# Fitting a nanobody to a strand edge and its neighboring helices

A strand lying beside helices poses a mixed chemical problem: its exposed backbone needs precisely aligned hydrogen-bond partners, while the surface around it mingles greasy side chains with charged ones. Here such a site belonged to a bacterial plasmid stabilization protein, and the binder was a nanobody. All structures and outcomes were computed, with no affinity measured.

Target sequence: MPDTYKLLILSTAAKELQSLREPNYSRIKQRILLLASNPHPRGSSKLTGREGWRIRAGDYRIIYEISDEDKSVTNLHIGHRRNVYKNL

Starting nanobody: QVQLVETGGGLVQPGGSLRLSCTASGFTFSRYAMNWVRQAPGKGLEWLSGINHDGVILYYADSVKGRFTISRDNAKNTLYLQMNSLQPDDTAVYFCAKAAEEDTNDLNFRPAFDYWGQGTQVTVSS

Folding the sequences together gives this model.
Amino acid sequence: MPDTYKLLILSTAAKELQSLREPNYSRIKQRILLLASNPHPRGSSKLTGREGWRIRAGDYRIIYEISDEDKSVTNLHIGHRRNVYKNL
Amino acid sequence: QVQLVETGGGLVQPGGSLRLSCTASGFTFSRYAMNWVRQAPGKGLEWLSGINHDGVILYYADSVKGRFTISRDNAKNTLYLQMNSLQPDDTAVYFCAKAAEEDTNDLNFRPAFDYWGQGTQVTVSS
């Protein structure tokens, strides 16, 4: 049976998603939804020097944490690669 | 008729925990997203957390992430809020709220609410 993770969305990340224009909005929304079924998708990598992970989607990054113990993925931030790391 | 009844509030010391429950009737609970909101004395409503119809997608205000955990039991038509590490500024009346439209399992962070309960008082003081 597939092992589905709970997907936790912080209000900051939700607002960041809603600010995106197409096609980035739909592309990034789909990547976030898929984290529930696969928290380690292609293109994910650990953040350097801190807890958490990122997914690259064009010029955008999706920042999240994984808890295998709790079977959850938490979306913390979404942003342009120029800006997203400033608020971590 | 739609009814939402919150229970589990009370007086607790700082650092304590409470588990709130919200029992739903009058609609197909398992088709709707549910939410917790609160109102502190003299303040407006503050949204805290939401949960989609099947409990896979959970939403949290940044201020309560890590301390509060939302959950639901669709077999019991019940929504829960586990609150840990409570502090005096968590003192408020807590309400559960029903989304106005059936949940399509899309990332709809801000559904309109059409019903909420009477609320349950949480007081955090020494």
């Amino acid at each position: 049976m597939p092992d589905t993770y709970k997907l936790l969305i912080l209000s900051t990340a939700a607002k960041e998603l809603q600010s995106l224009r197409e096609p980035n909005y739909s592309r990034i929304k789909q990547r976030i939804l898929l984290l529930a079924s696969n928290p380690h998708p292609r293109g994910s990598s650990k953040l350097t020097g801190r807890e958490g992970w990122r997914i690259r989607a064009g010029d955008y990054r999706i920042i999240y944490e994984i808890s295998d113990e709790d079977k959850s993925v938490t979306n913390l931030h979404i942003g342009h690669r120029r800006n997203v790391y400033k608020n971590l | 008729q739609v009814q939402l009844v919150e229970t589990g509030g009370g007086l607790v010391q700082p650092g304590g925990s409470l588990r709130l429950s919200c029992t739903a009737s009058g609609f197909t609970f398992s088709r709707y997203a549910m939410n917790w909101v609160r109102q502190a004395p003299g303040k407006g409503l503050e949204w805290l957390s939401g949960i989609n119809h099947d409990g896979v997608i959970l939403y949290y205000a940044d201020s309560v992430k890590g301390r509060f955990t939302i959950s639901r039991d669709n077999a019991k038509n019940t929504l829960y809020l586990q609150m840990n590490s409570l502090q005096p500024d968590d003192t408020a009346v807590y309400f559960c709220a029903k989304a106005a439209e059936e949940d399509t399992n899309d990332l709809n962070f801000r559904p309109a609410f059409d019903y909420w309960g009477q609320g349950t008082q949480v007081t955090v003081s020494s």

Numbering ran sequentially along each chain, not by an antibody scheme. In the starting model, binder V56 and L58 in CDR2 and framework Y60 paired their backbone with target L7, I9 and S11. Binder D62 hydrogen-bonded to target S11 and T12. From CDR3, L107 sat among target I9, L17, K29, I32 and L33, while binder D106 formed a salt bridge with target K29.

## CDR2 and the CDR3 contacts with the helices

The first mutant combined G to W at position 55, L to Y at position 107 and F to L at position 109. It scored far below the starting design. Binder G55 had hydrogen-bonded through its backbone to target K6, and binder L107 and F109 had rested against the helices. The mutant could not be placed reliably, so crowding by the new aromatic rings was only a possible explanation.

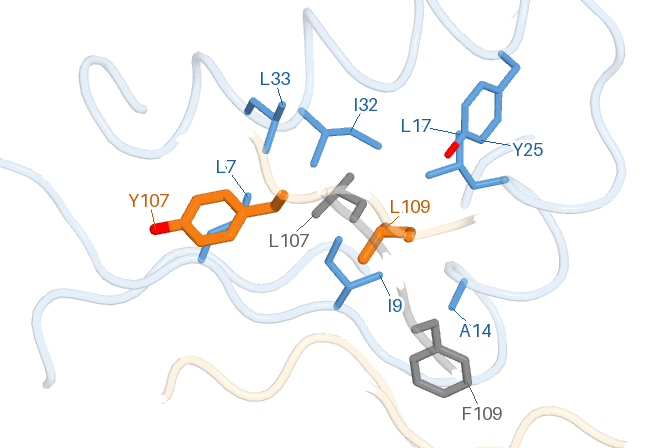
L to Y at position 107 and F to L at position 109 near target A14, L17 and L33, with old side chains gray, new ones orange and target residues blue. In every panel, a dashed line is a polar contact in that particular model; the text goes by what most predictions agree on, which may be fewer bonds.

Changing L to K at position 58, L to T at position 107 and F to N at position 109 made predicted binding far weaker. Binder L58 had lain against target K6 and L8, and binder F109 against target A14. Every edit put a more polar residue at a packing site, which plausibly cost hydrophobic burial, but no dependable pose emerged to confirm this.

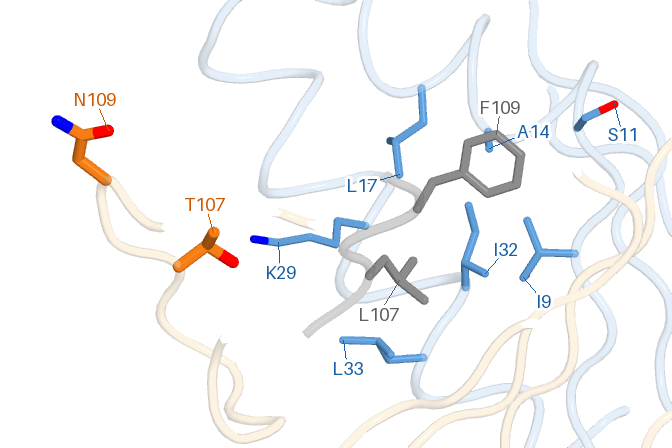
L to T at position 107 and F to N at position 109, overlaid on the earlier pose, with target I9, A14, L17 and L33.

The mutant with I to E at position 57 and L to M at position 107 was a far poorer predicted binder, leaving the start as the running best. Binder I57 had covered target L7, a poor neighbor for a carboxylate. However, the new binding geometry was uncertain, and the effects of the two edits could not be separated.

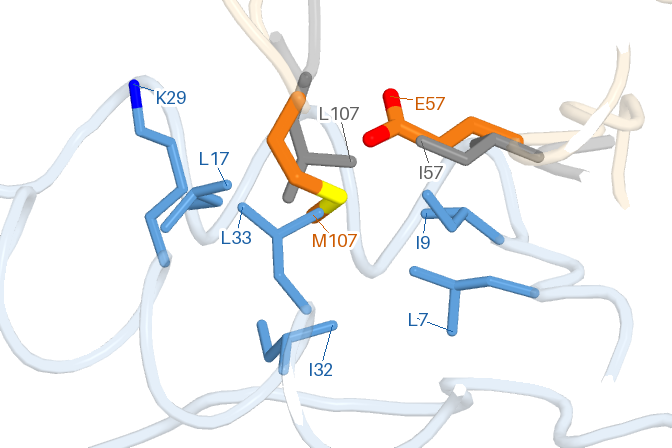
I to E at position 57 and L to M at position 107, with target L7, I9, L17 and L33.

## Side chains along the paired strand

A single edit, V to W at position 56, scored above the start and became the running best. Valine had contributed only backbone pairing with target L7. Tryptophan kept that pairing and added packing against target L7 and A36. Its broad indole probably helped by reaching from the strand to nonpolar helix surface beyond the range of valine.

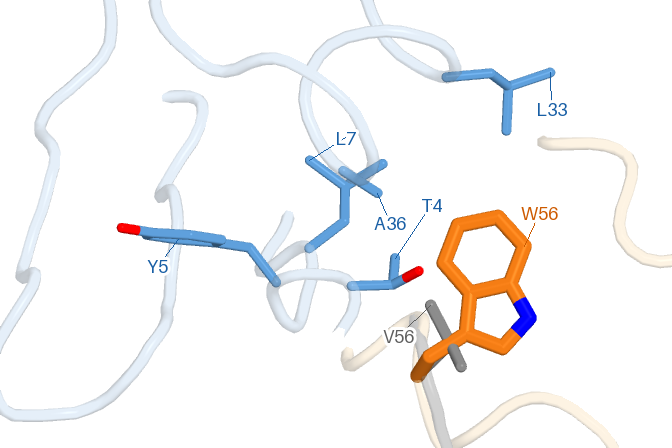
V to W at position 56, with target L7, L33 and A36.

With W56 carried forward, Y to L at position 59 left predicted binding about the same and was not kept. The tyrosine had packed against target I9, whereas leucine only grazed it. That contact therefore seemed to matter little here.

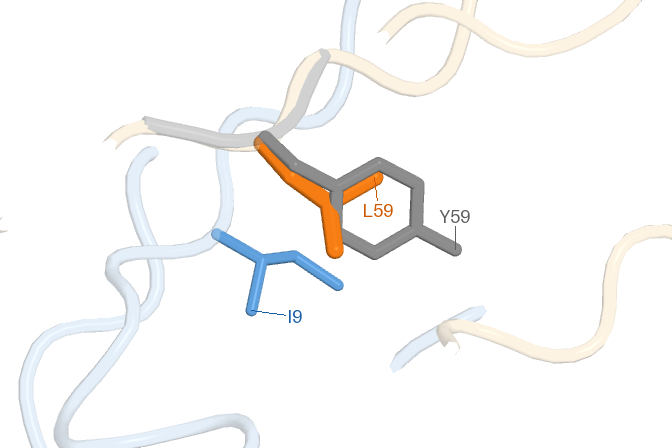
Y to L at position 59, beside target I9.

The next mutant carried W to Q at position 56, L to M at position 107 and F to S at position 109, and scored far below the running best. Glutamine retained the backbone pairing but lost the packing against target L7 and A36. Serine gave up phenylalanine's hold on target A14 and Q18, including a backbone hydrogen bond to Q18. Methionine preserved leucine's contacts and bonded to Q18 through its own backbone, so the visible losses lay at positions 56 and 109.

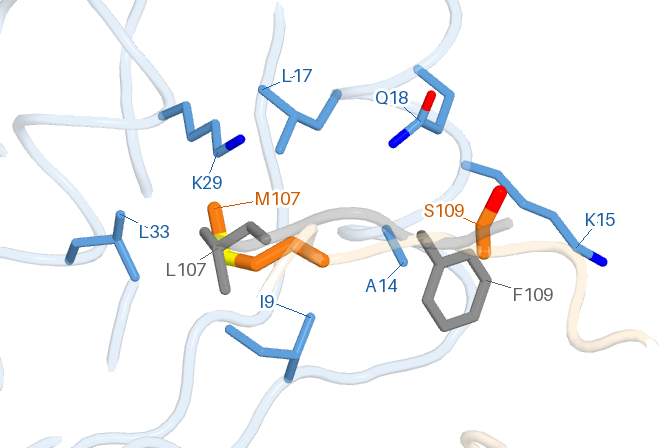
L to M at position 107 and F to S at position 109, with target A14, L17, Q18 and L33.

Predicted binding was far weaker with L to Y at position 58, Y to L at position 59 and L to Y at position 107. Binder Y58 kept the strand contacts, but Y107 packed only against target L33. Binder F109 gained contact with target I9 as position 59 loosened from it, and the bond from binder G55 to target K6 disappeared. A poor fit of tyrosine between the helices was a plausible cause, though not an isolated one.

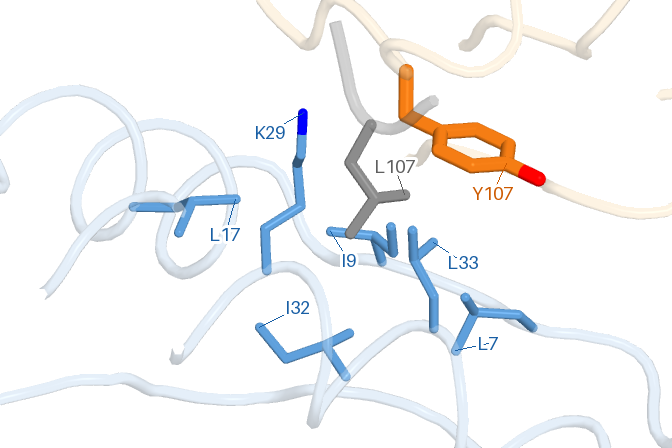
L to Y at position 107, with target I9, L17, K29, I32 and L33.

On its own, L to P at position 58 gave a far poorer predicted binder. Leucine had packed against target K6 and L8 while its backbone paired with target L7 and I9. Proline lacks an amide hydrogen and restricts backbone shape, so it probably disrupted that pairing, although the mutant yielded no trustworthy pose.

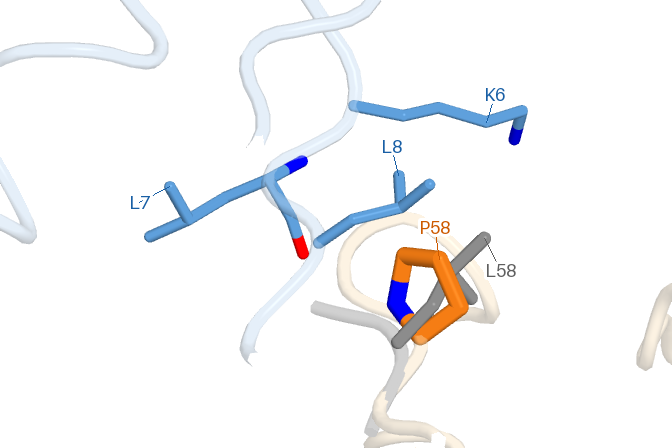
L to P at position 58, overlaid on the earlier pose, with target K6, L7 and L8.

## CDR2 and the margins of the CDR3 patch

Together, W to S at position 56 and N to D at position 108 scored below the running best. Serine maintained the backbone bond to target L7 without the indole's packing. Binder N108 had made no lasting contact, and aspartate merely brushed target Q18, apparently offering little in return.

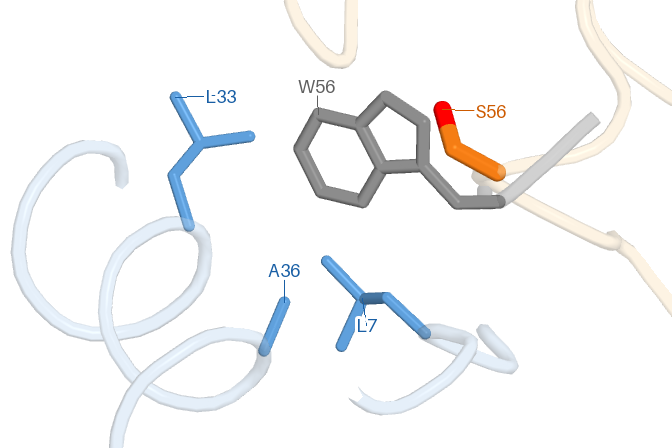
W to S at position 56, with target L7, L33 and A36.

Another mutant joined W to S at position 56 and N to D at position 108 with R to L at position 110, and scored far below the running best. The shared edits behaved as before, while leucine lost arginine's glancing contact with target Q18. Comparison with the preceding mutant suggested that R110 was useful in this background, but so faint a contact did not explain why.

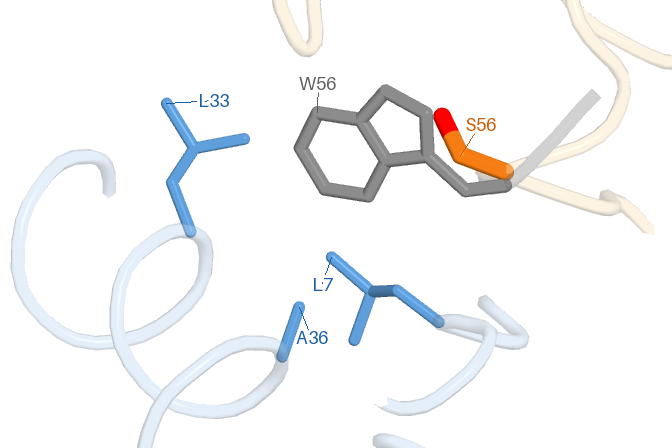
W to S at position 56 in the triple mutant, with target L7, L33 and A36.

Pairing Y to L at position 59 with F to L at position 113 strengthened predicted binding, and both edits entered the running best. This time binder L59 packed against target I9, as tyrosine had, while binder L107 lost its contact with I9. Neither residue at position 113 touched the target consistently. Since the edit at 59 had been neutral alone, the gain seemed to require the edit at 113, perhaps through the shape of CDR3.

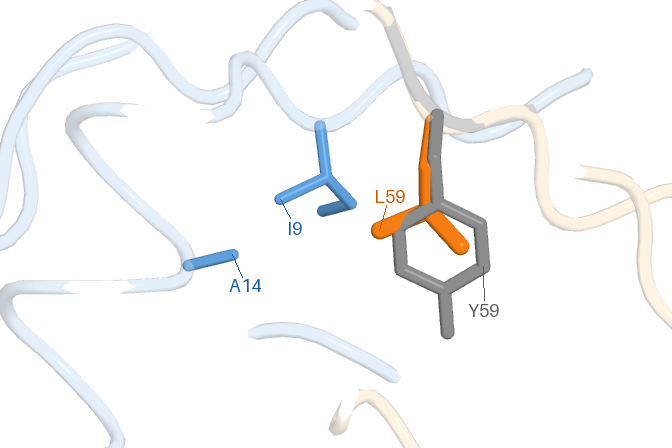
Y to L at position 59, with target I9 and A14.

The combination of L to H at position 58, L to G at position 59 and N to H at position 105 was a far poorer predicted binder. The leucines had covered target K6, L8 and I9, while binder N105 had only skimmed target K29 and L33. No convincing pose remained. Lost nonpolar surface and a more flexible strand were both possible causes.

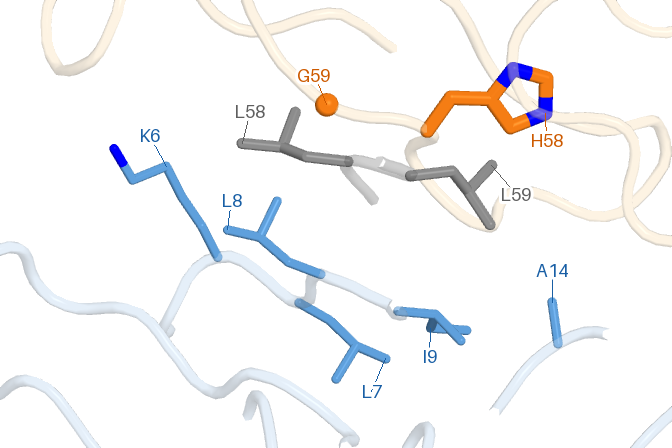
L to H at position 58 and L to G at position 59, with target K6, L8 and I9.

## The helical face and its polar rim

With W to R at position 56 and N to I at position 105, the mutant scored far below the running best. Arginine kept the backbone pairing and hydrogen-bonded to target T4, but gave up tryptophan's packing against target L7, L33 and A36. Binder I105 gained packing against target L33 and a backbone bond to target K29, while binder I57 and L107 regained target L7 and I9, respectively. These additions apparently could not replace the indole.

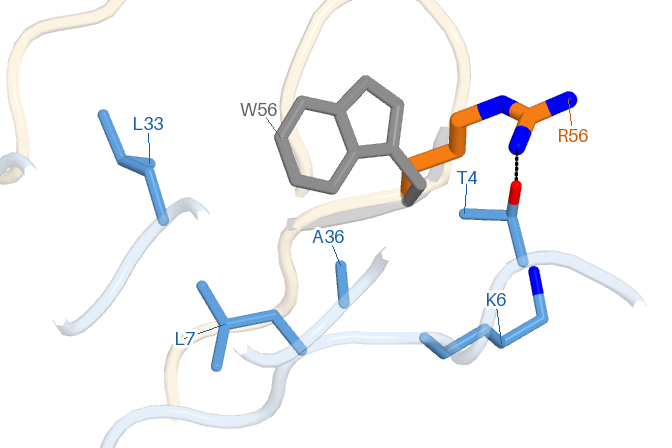
W to R at position 56, with target T4, L7, L33 and A36.

The lone edit L to N at position 107 weakened predicted binding. Leucine had nestled against target L17, I32 and L33, whereas asparagine hardly reached target K29, and the salt bridge from binder D106 was lost too. Binder F109 picked up target I9 and L17 without making up the difference. Because the two side chains are similar in size, the result suggested a need for nonpolar character.

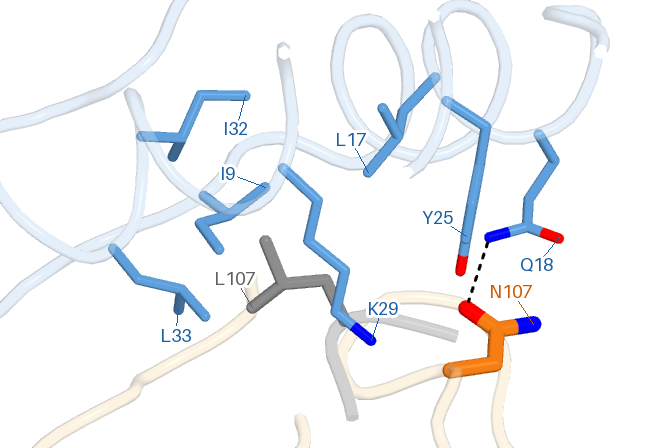
L to N at position 107, with target L17, K29, I32 and L33.

A mutant with W to Y at position 56 and N to H at position 108 scored below the running best. Tyrosine kept the backbone pairing but lay against target T4 and K6 instead of L7, L33 and A36. Histidine made closer contact with target Q18, and binder G55 lost its bond to target K6. An aromatic ring alone seemed insufficient at position 56, although the second edit clouded that reading.

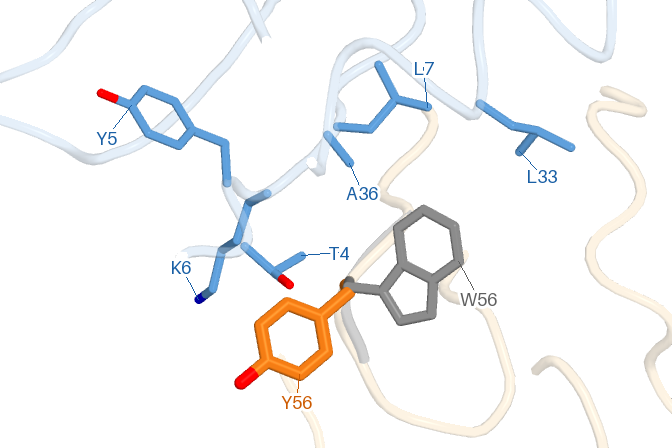
W to Y at position 56, with target T4, K6, L7, L33 and A36.

Combining M to I at position 34, D to E at position 106 and F to A at position 109 gave a better predicted binder, and all three edits were kept. Position 34, in CDR1, had no steady target contact before or after. Glutamate lost the salt bridge to target K29, and alanine retained target S11 but not A14. Meanwhile, binder L107 recovered its packing against target I9. CDR3 may have settled more favorably, but the contacts did not clearly explain the gain or single out an edit.

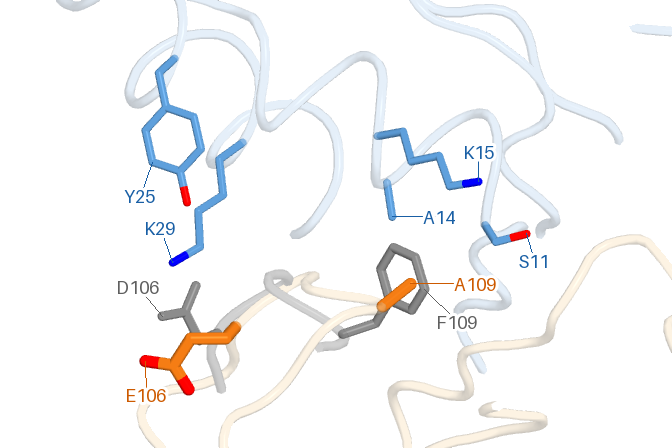
F to A at position 109 and D to E at position 106, with target S11, A14 and K29.

## The whole interface

That mutant was the overall best, scoring far above the start with a confidently predicted interface. It differed from the starting nanobody by I34, W56, L59, E106, A109 and L113.

Final nanobody: QVQLVETGGGLVQPGGSLRLSCTASGFTFSRYAINWVRQAPGKGLEWLSGINHDGWILLYADSVKGRFTISRDNAKNTLYLQMNSLQPDDTAVYFCAKAAEEDTNELNARPALDYWGQGTQVTVSS

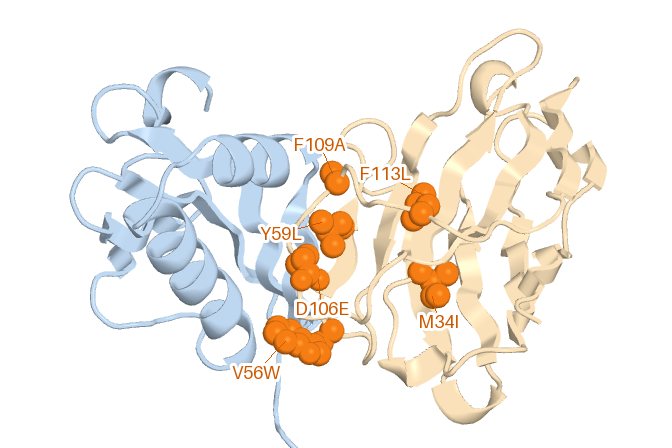
The final complex, with the target pale blue, the binder pale orange and side chains that differ from the start as orange spheres.

The predictions favored a binder that paired with the target's strand and laid nonpolar side chains against the adjacent helices. Binder positions 56, 58 and 60 carried the backbone pairing, flanked by hydrogen bonds from G55 and D62. Tryptophan was the preferred side chain at position 56, the only one tried that packed against target L7, L33 and A36. At position 107, leucine suited the patch formed by target I9, L17, K29, I32 and L33. Methionine could reproduce those contacts but appeared only in poorer combinations. Leucine served at position 58, and either leucine or tyrosine at 59.

The predictions disfavored proline in the paired strand and asparagine at position 107, and every combination that removed W56 scored lower, even when it added hydrogen bonds. The rim was less clear-cut. The best design needed neither a salt bridge from position 106 nor a ring at 109, yet binder R110 appeared worth keeping despite ending up near the like charge of target K15.